# Mutating a minibinder against interferon lambda-1

A tryptophan in a loop of human interferon lambda-1 marks one end of a binding site that runs along helices rich in aromatic and charged side chains. A 78-residue minibinder meets this surface mainly through its third helix. All structures and binding outcomes here are computed predictions, not measurements.

Target sequence: GPVPTSKPTTTGKGCHIGRFKSLSPQELASFKKARDALEESLKLKNWSCSSPVFPGNWDLRLLQVRERPVALEAELALTLKVLEAAAGPALEDVLDQPLHTLHHILSQLQACIQPQPTAGPRPRGRLHHWLHRLQEAPKKESAGCLEASVTFNLFRLLTRDLKYVADGNLCLRTSTHPEST

Starting binder: NQYAGMSPEDARALRRMQRLLEAAQAGDLAALQELERLLEEFERDMAGRGPASSQPAIFVRMSLKSRAYEAMFIMEQQ

The predicted pose of the binder on its target:
């Protein structure tokens, strides 16, 4: 039969996503410098999109509390993918520390979500549509569109999206009932 | 003049957002709350269009949105 799963030592201690609701002055300055440099780079290229990468009203409060980490993980994964591709010689120095911090956030988020088996229904409605847009955008949109989309929304990710996941506290052990918002 | 070439309506809206951003950066919580409300309206207006063009007016609005969230982050962690 199945081996009983011991609680991972990181379930209560390894899920530190709430730590990132507050960044050091150095971390914050690095994100500001990166955003500013990315904006200057965008002025030199066509950043138009054929369709929005982030739907209007990207507000994780519109999702069930247990759905919010899934949306943030997808948003953060896209952001990292796009910024890593944008990190050519002109931008690699200013993106180095932000990419490190974003990787750390993603690692903590993934550790909180795993190793929880999910037998629940597939994402539906709003979450499904949001994930679909994020998955399709790298296949359909230009590098400029993707860079603009993640750059203009970077501080919303850090300020609101991360906060709504951390406050939900579902990255720790799940209960048998979803927490209502 | 970052507002050059905009319609009077667009320029007026952006100047209002800029004034609210400056007040929020100076610690005005009411200005911060109003700015967040305006950002939600702006994002709703852009939902059916996205950045379909590289127009300077859209860039300025998106840049102000970014700085507004930065201000919110700074004020709320203090």
């Amino acid at each position: 039969g199945p081996v009983p799963t011991s609680k991972p030592t990181t379930t209560g201690k390894g899920c530190h996503i709430g730590r990132f609701k507050s960044l050091s002055p150095q971390e914050l300055a690095s994100f500001k410098k990166a955003r500013d440099a990315l904006e200057e780079s965008l002025k030199l290229k066509n950043w138009s999109c054929s369709s929005p990468v982030f739907p209007g009203n990207w507000d994780l409060r519109l999702l069930q509390v247990r759905e919010r980490p899934v949306a943030l993980e997808a948003e953060l994964a896209l952001t990292l993918k796009v910024l890593e591709a944008a990190a050519g010689p002109a931008l690699e120095d200013v993106l180095d520390q932000p990419l490190h911090t974003l990787h750390h956030i993603l690692s903590q988020l993934q550790a909180c979500i795993q190793p929880q088996p999910t037998a629940g229904p597939r994402p539906r409605g709003r979450l499904h549509h949001w994930l679909h847009r994020l998955q399709e955008a790298p296949k359909k949109e230009s590098a400029g569109c993707l860079e603009a989309s993640v750059t203009f929304n970077l501080f919303r990710l850090l300020t609101r999206d991360l906060k709504y996941v951390a406050d939900g506290n579902l990255c720790l052990r799940t209960s048998t009932h979803p927490e209502s918002t | 003049n970052q507002y050059a070439g905009m319609s009077p309506e667009d320029a007026r809206a952006l100047r209002r957002m800029q004034r609210l951003l400056e007040a929020a950066q100076a610690g005005d919580l009411a200005a911060l709350q109003e700015l967040e409300r305006l950002l939600e309206e702006f994002e709703r207006d852009m939902a059916g269009r996205g950045p379909a063009s590289s127009q300077p007016a859209i860039f300025v609005r998106m840049s102000l949105k970014s700085r507004a969230y930065e201000a919110m982050f700074i004020m709320e962690q203090q």

## 1. R15A and M62R

Do R15A and M62R make binding tighter, looser or the same? Tighter, the prediction says, and both carry forward. Binder position 15, in helix 1, has no lasting target contact, while R62 in helix 3 rests against target F152 as methionine did. Binder K65 also loses an unfavorable approach to target R156, which may help, but neither mutation can take sole credit.

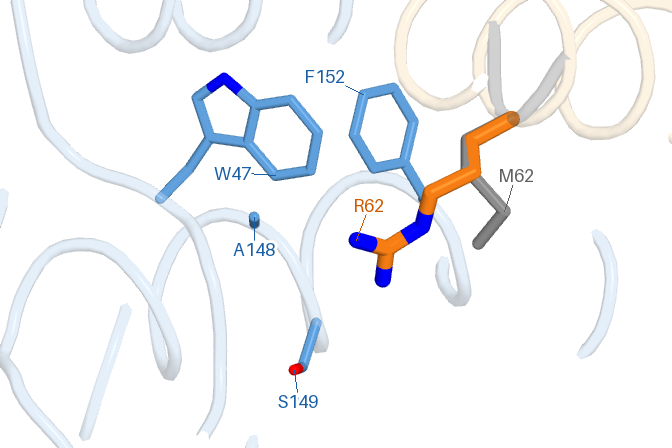
M62R near target W47 and F152, with the old side chain gray, the new one orange and target residues blue. Here and below, any dashes link polar atoms that lie close in one sampled model; the description keeps to bonds found in a majority of the models.

## 2. R67K

True or false: R67K favors binding relative to the best design so far? False; predicted binding is unaffected, so arginine stays. In helix 3, it forms salt bridges with target D36 and E39 but lies against the positive R35. Lysine hardly reaches any of them, so lost attraction and relieved repulsion may cancel.

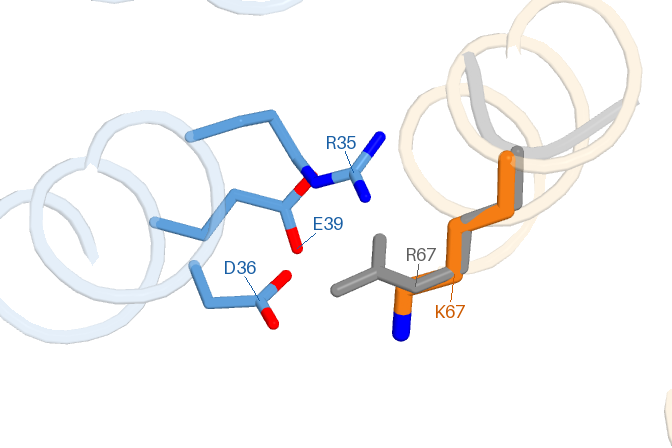
R67K beside target R35, D36 and E39.

## 3. S63N

Does S63N compromise recognition of the target? No, modelled recognition is about the same. Serine and asparagine both hydrogen-bond from helix 3 to target E39, suggesting that either small donor serves. Serine stays.

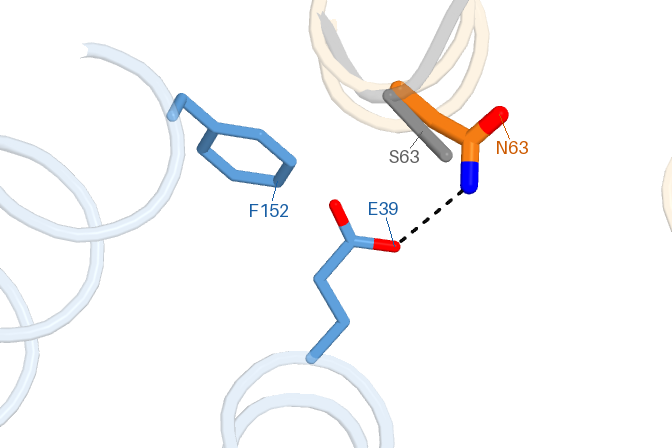
S63N beside target E39 and F152.

## 4. S63Y and E70Y

Would the mutant with S63Y and E70Y outperform the best design so far? No, it is predicted to bind far worse and is dropped. Binder Y63 loses the hydrogen bond to target E39. Further along helix 3, Y70 still touches target K32 and F155 but cannot make glutamate's salt bridges to K32 and R35. Either loss of polar pairing could be responsible.

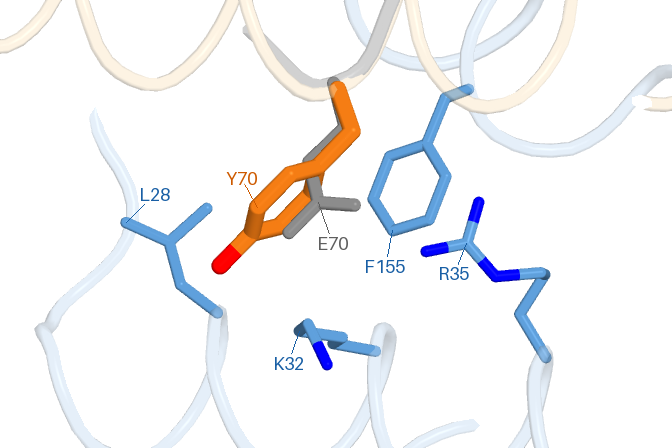
E70Y among target L28, K32, R35 and F155.

## 5. Q77W

Is Q77W something I'd regret ordering? Not really; expected binding is unchanged, though the mutation is not kept. Near the binder's C terminus, tryptophan preserves contact with target S22 but gives up a hydrogen bond to the L23 backbone. A new bond from binder Y69 to target R160 may compensate.

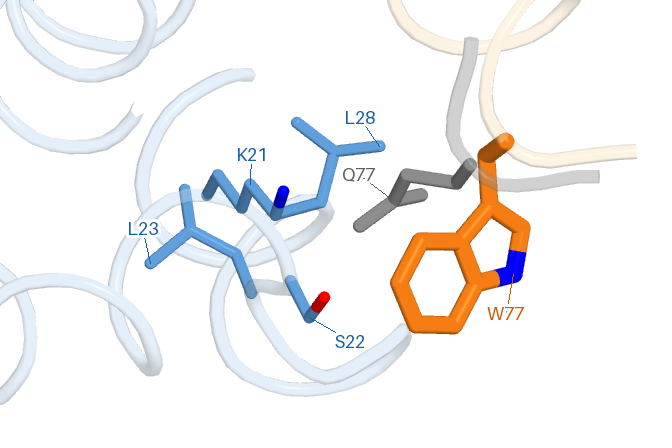
Q77W near target K21, S22, L23 and L28.

## 6. S63I, R67N and E76Y

What is the verdict on S63I, R67N and E76Y together? Far looser predicted binding, so none is kept. Binder I63 leans on target F152 instead of bonding to E39. Binder N67 hydrogen-bonds to target R35 but loses the salt bridges to D36 and E39. Late in helix 3, Y76 trades a salt bridge with target R160 for contact with T159 and K163. Leaving target E39 without either polar partner may be costly, although no mutation is isolated.

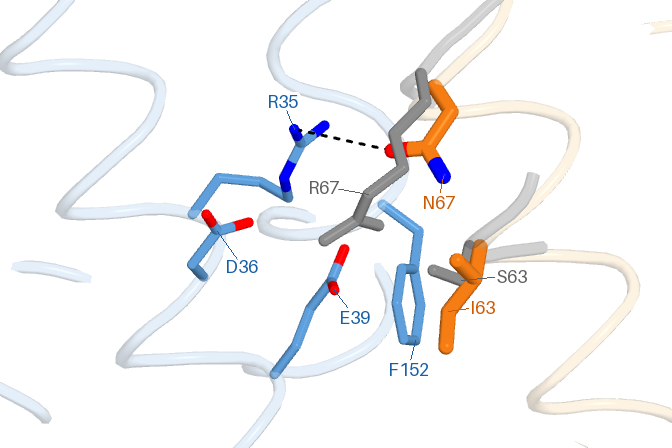
R67N and S63I with target R35, D36, E39 and F152.

## 7. F73Y

True or false: F73Y favors binding? True, by prediction, and it carries forward. In helix 3, phenylalanine nestles among target K21, L23, L28, L158 and T159. Tyrosine keeps the L28 and T159 contacts and hydrogen-bonds to the backbone of K21 and L23. Its added hydroxyl probably explains the gain, even though binder Q77 loses its own bond to that backbone.

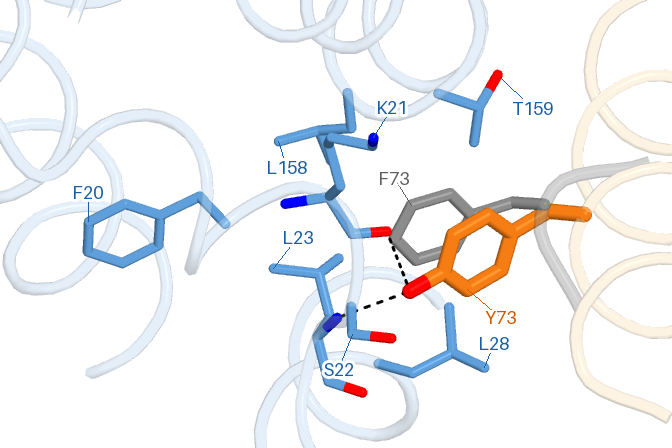
F73Y among target residues including K21, L23, L28 and T159.

## 8. G5D and L38Q

Do G5D and L38Q compromise recognition? No, computed recognition is unaffected, and neither is kept. Binder position 5 lies in a loop and 38 in helix 2, and neither steadily engages the target before or after mutation.

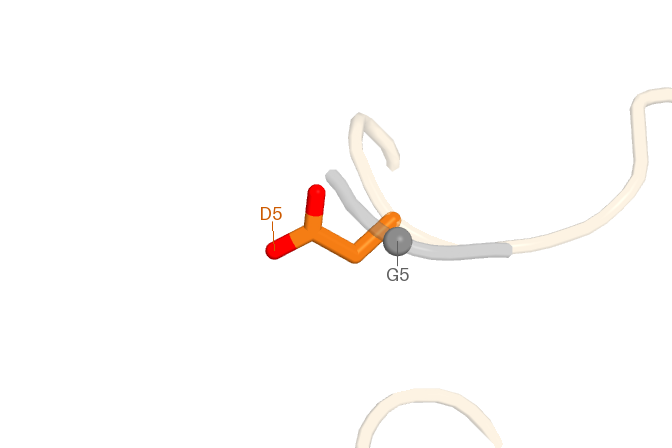
G5D, with no target residue close enough to be drawn.

## 9. R62Q

True or false: the R62Q mutant outperforms the best design so far? False; its predicted binding is far worse, so arginine stays. Glutamine still lies against target F152, but binder Q55 loses contact with target W47, and binder Q77 loses a hydrogen bond to target S22. Arginine's flat, charged tip may suit the aromatic ring better, though the contacts do not clearly explain so large a drop.

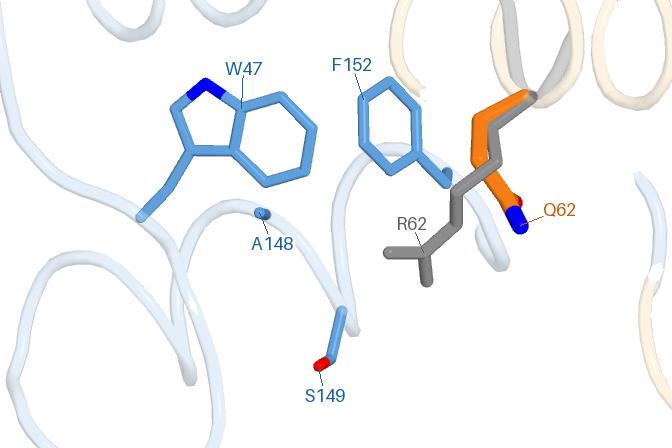
R62Q near target W47, A148, S149 and F152.

## 10. Q55I, R62N and Y69W

Would I regret ordering Q55I, R62N and Y69W together? Not really; predicted binding holds level, and the best design so far stands. Along helix 3, I55 still meets target W47 and N62 meets target F152. Binder W69 keeps tyrosine's packing against target F155, R156 and R160, without its hydrogen bond to R160. Arginine at 62 is thus replaceable in this combination, perhaps because the other mutations compensate.

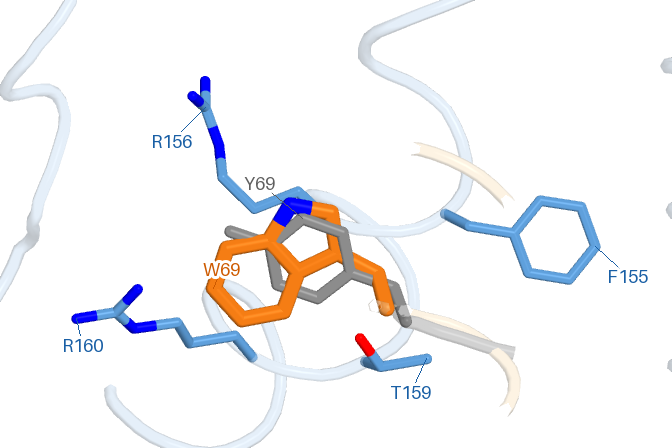
Y69W beside target F155, R156, T159 and R160.

## 11. Y69N

Tighter, looser or the same with Y69N? About the same in the prediction, and tyrosine stays. The smaller asparagine reaches target F155 but no longer R156 or R160. New contacts may offset this: binder E36 pairs with target R160, and binder F59 touches target L42.

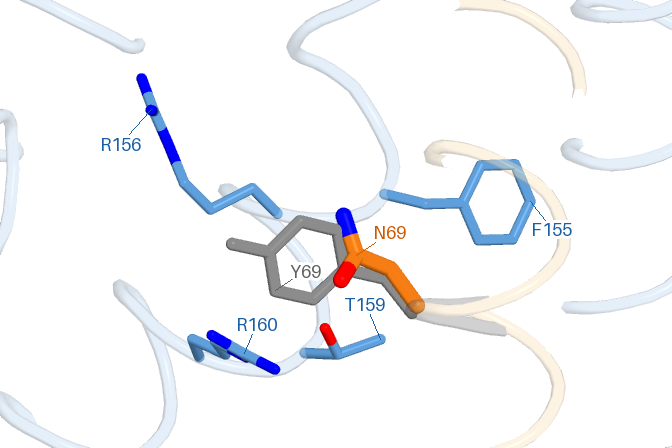
Y69N beside target F155, R156, T159 and R160.

## 12. G48R, R67K and M72A

True or false: G48R, R67K and M72A together favor binding? True, although the predicted gain is slight, and all three carry forward. Binder positions 48 in helix 2 and 72 in helix 3 have no persistent target contact before or after. Binder K67 largely withdraws from target R35, D36 and E39, while binder F59 gains contact with target L42. R67K alone is neutral in mutant 2, and the source of this gain is unclear.

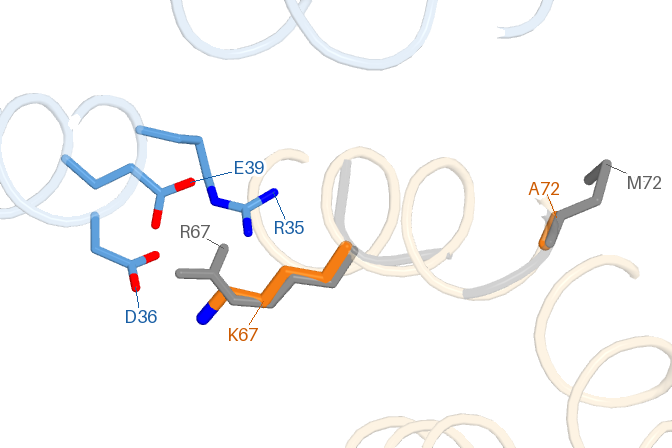
R67K and M72A, shown with target R35, D36 and E39.

## 13. R62L and E70D

Do R62L and E70D compromise recognition? Yes, modelled binding is worse, and both are dropped. Binder L62 still touches target F152, now without a charge. The shorter D70 keeps its salt bridge to target R35 and contact with F155 but no longer reaches K32. Binder Y69 and Y73 also lose hydrogen bonds, to target R160 and the K21 backbone respectively. Either mutation could contribute.

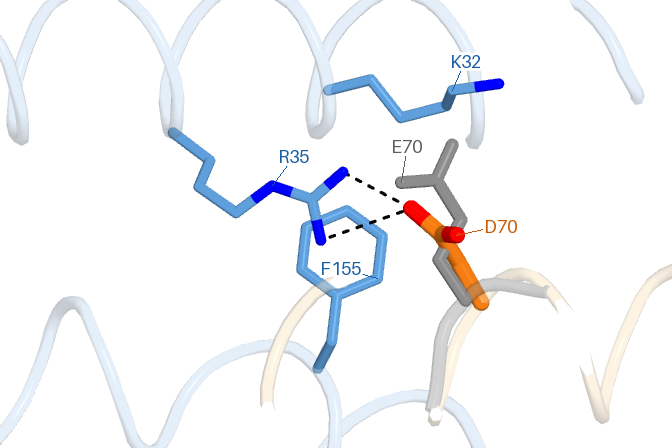
E70D beside target K32, R35 and F155.

## 14. S66G

Would the S66G mutant outperform the best design so far? No, the two are predicted to tie, and serine stays. Glycine removes a hydrogen bond from helix 3 to target R35, while binder K67 settles against that arginine. The bond appears dispensable here.

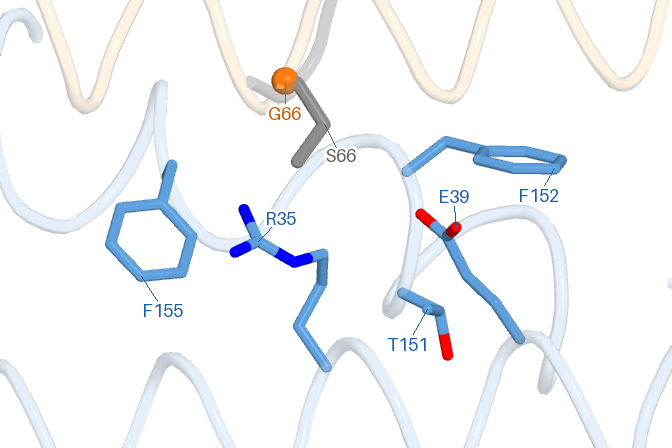
S66G near target R35, F152 and F155.

## 15. I58L

Is I58L an order I'd regret? Not really; expected binding is unchanged, and isoleucine stays. Both side chains lie against target W47 from early in helix 3, suggesting that either hydrophobic shape suits the ring.

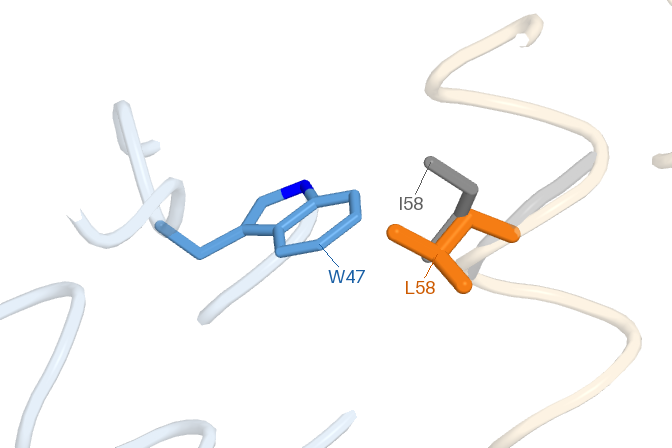
I58L beside target W47.

## What does this target want from a binder?

The best design overall is mutant 12, which carries R15A, G48R, M62R, R67K, M72A and F73Y. It is predicted to bind far better than the start, with a confidently modelled interface.

Final binder: NQYAGMSPEDARALARMQRLLEAAQAGDLAALQELERLLEEFERDMARRGPASSQPAIFVRRSLKSKAYEAAYIMEQQ

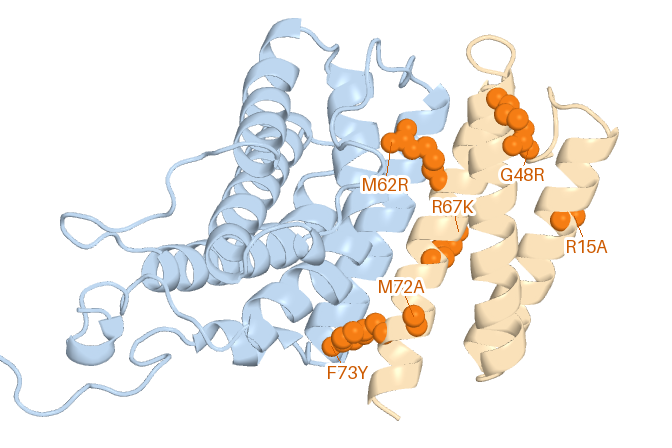
The final complex, with the target pale blue, the binder pale orange and side chains that differ from the start as orange spheres.

The predictions favor a helix that matches the changing chemistry along the site. At one end, binder Q55 and the hydrophobic I58 and F59 cover target W47, with leucine also acceptable at 58. Arginine is the best-supported choice at binder 62, against target F152. In the middle, the predictions favor a small hydrogen-bond donor at 63 for target E39, and glutamate at 70 for target K32 and R35. At the far end, they prefer tyrosine at 73, which bonds to the target backbone at K21 and L23.

Binder positions 66, 67, 69 and 77 tolerate the single mutations tried. The predictions argue against glutamine at 62 and, less certainly because the mutations come in groups, against leucine at 62, bulky side chains at 63 and replacing glutamate at 70.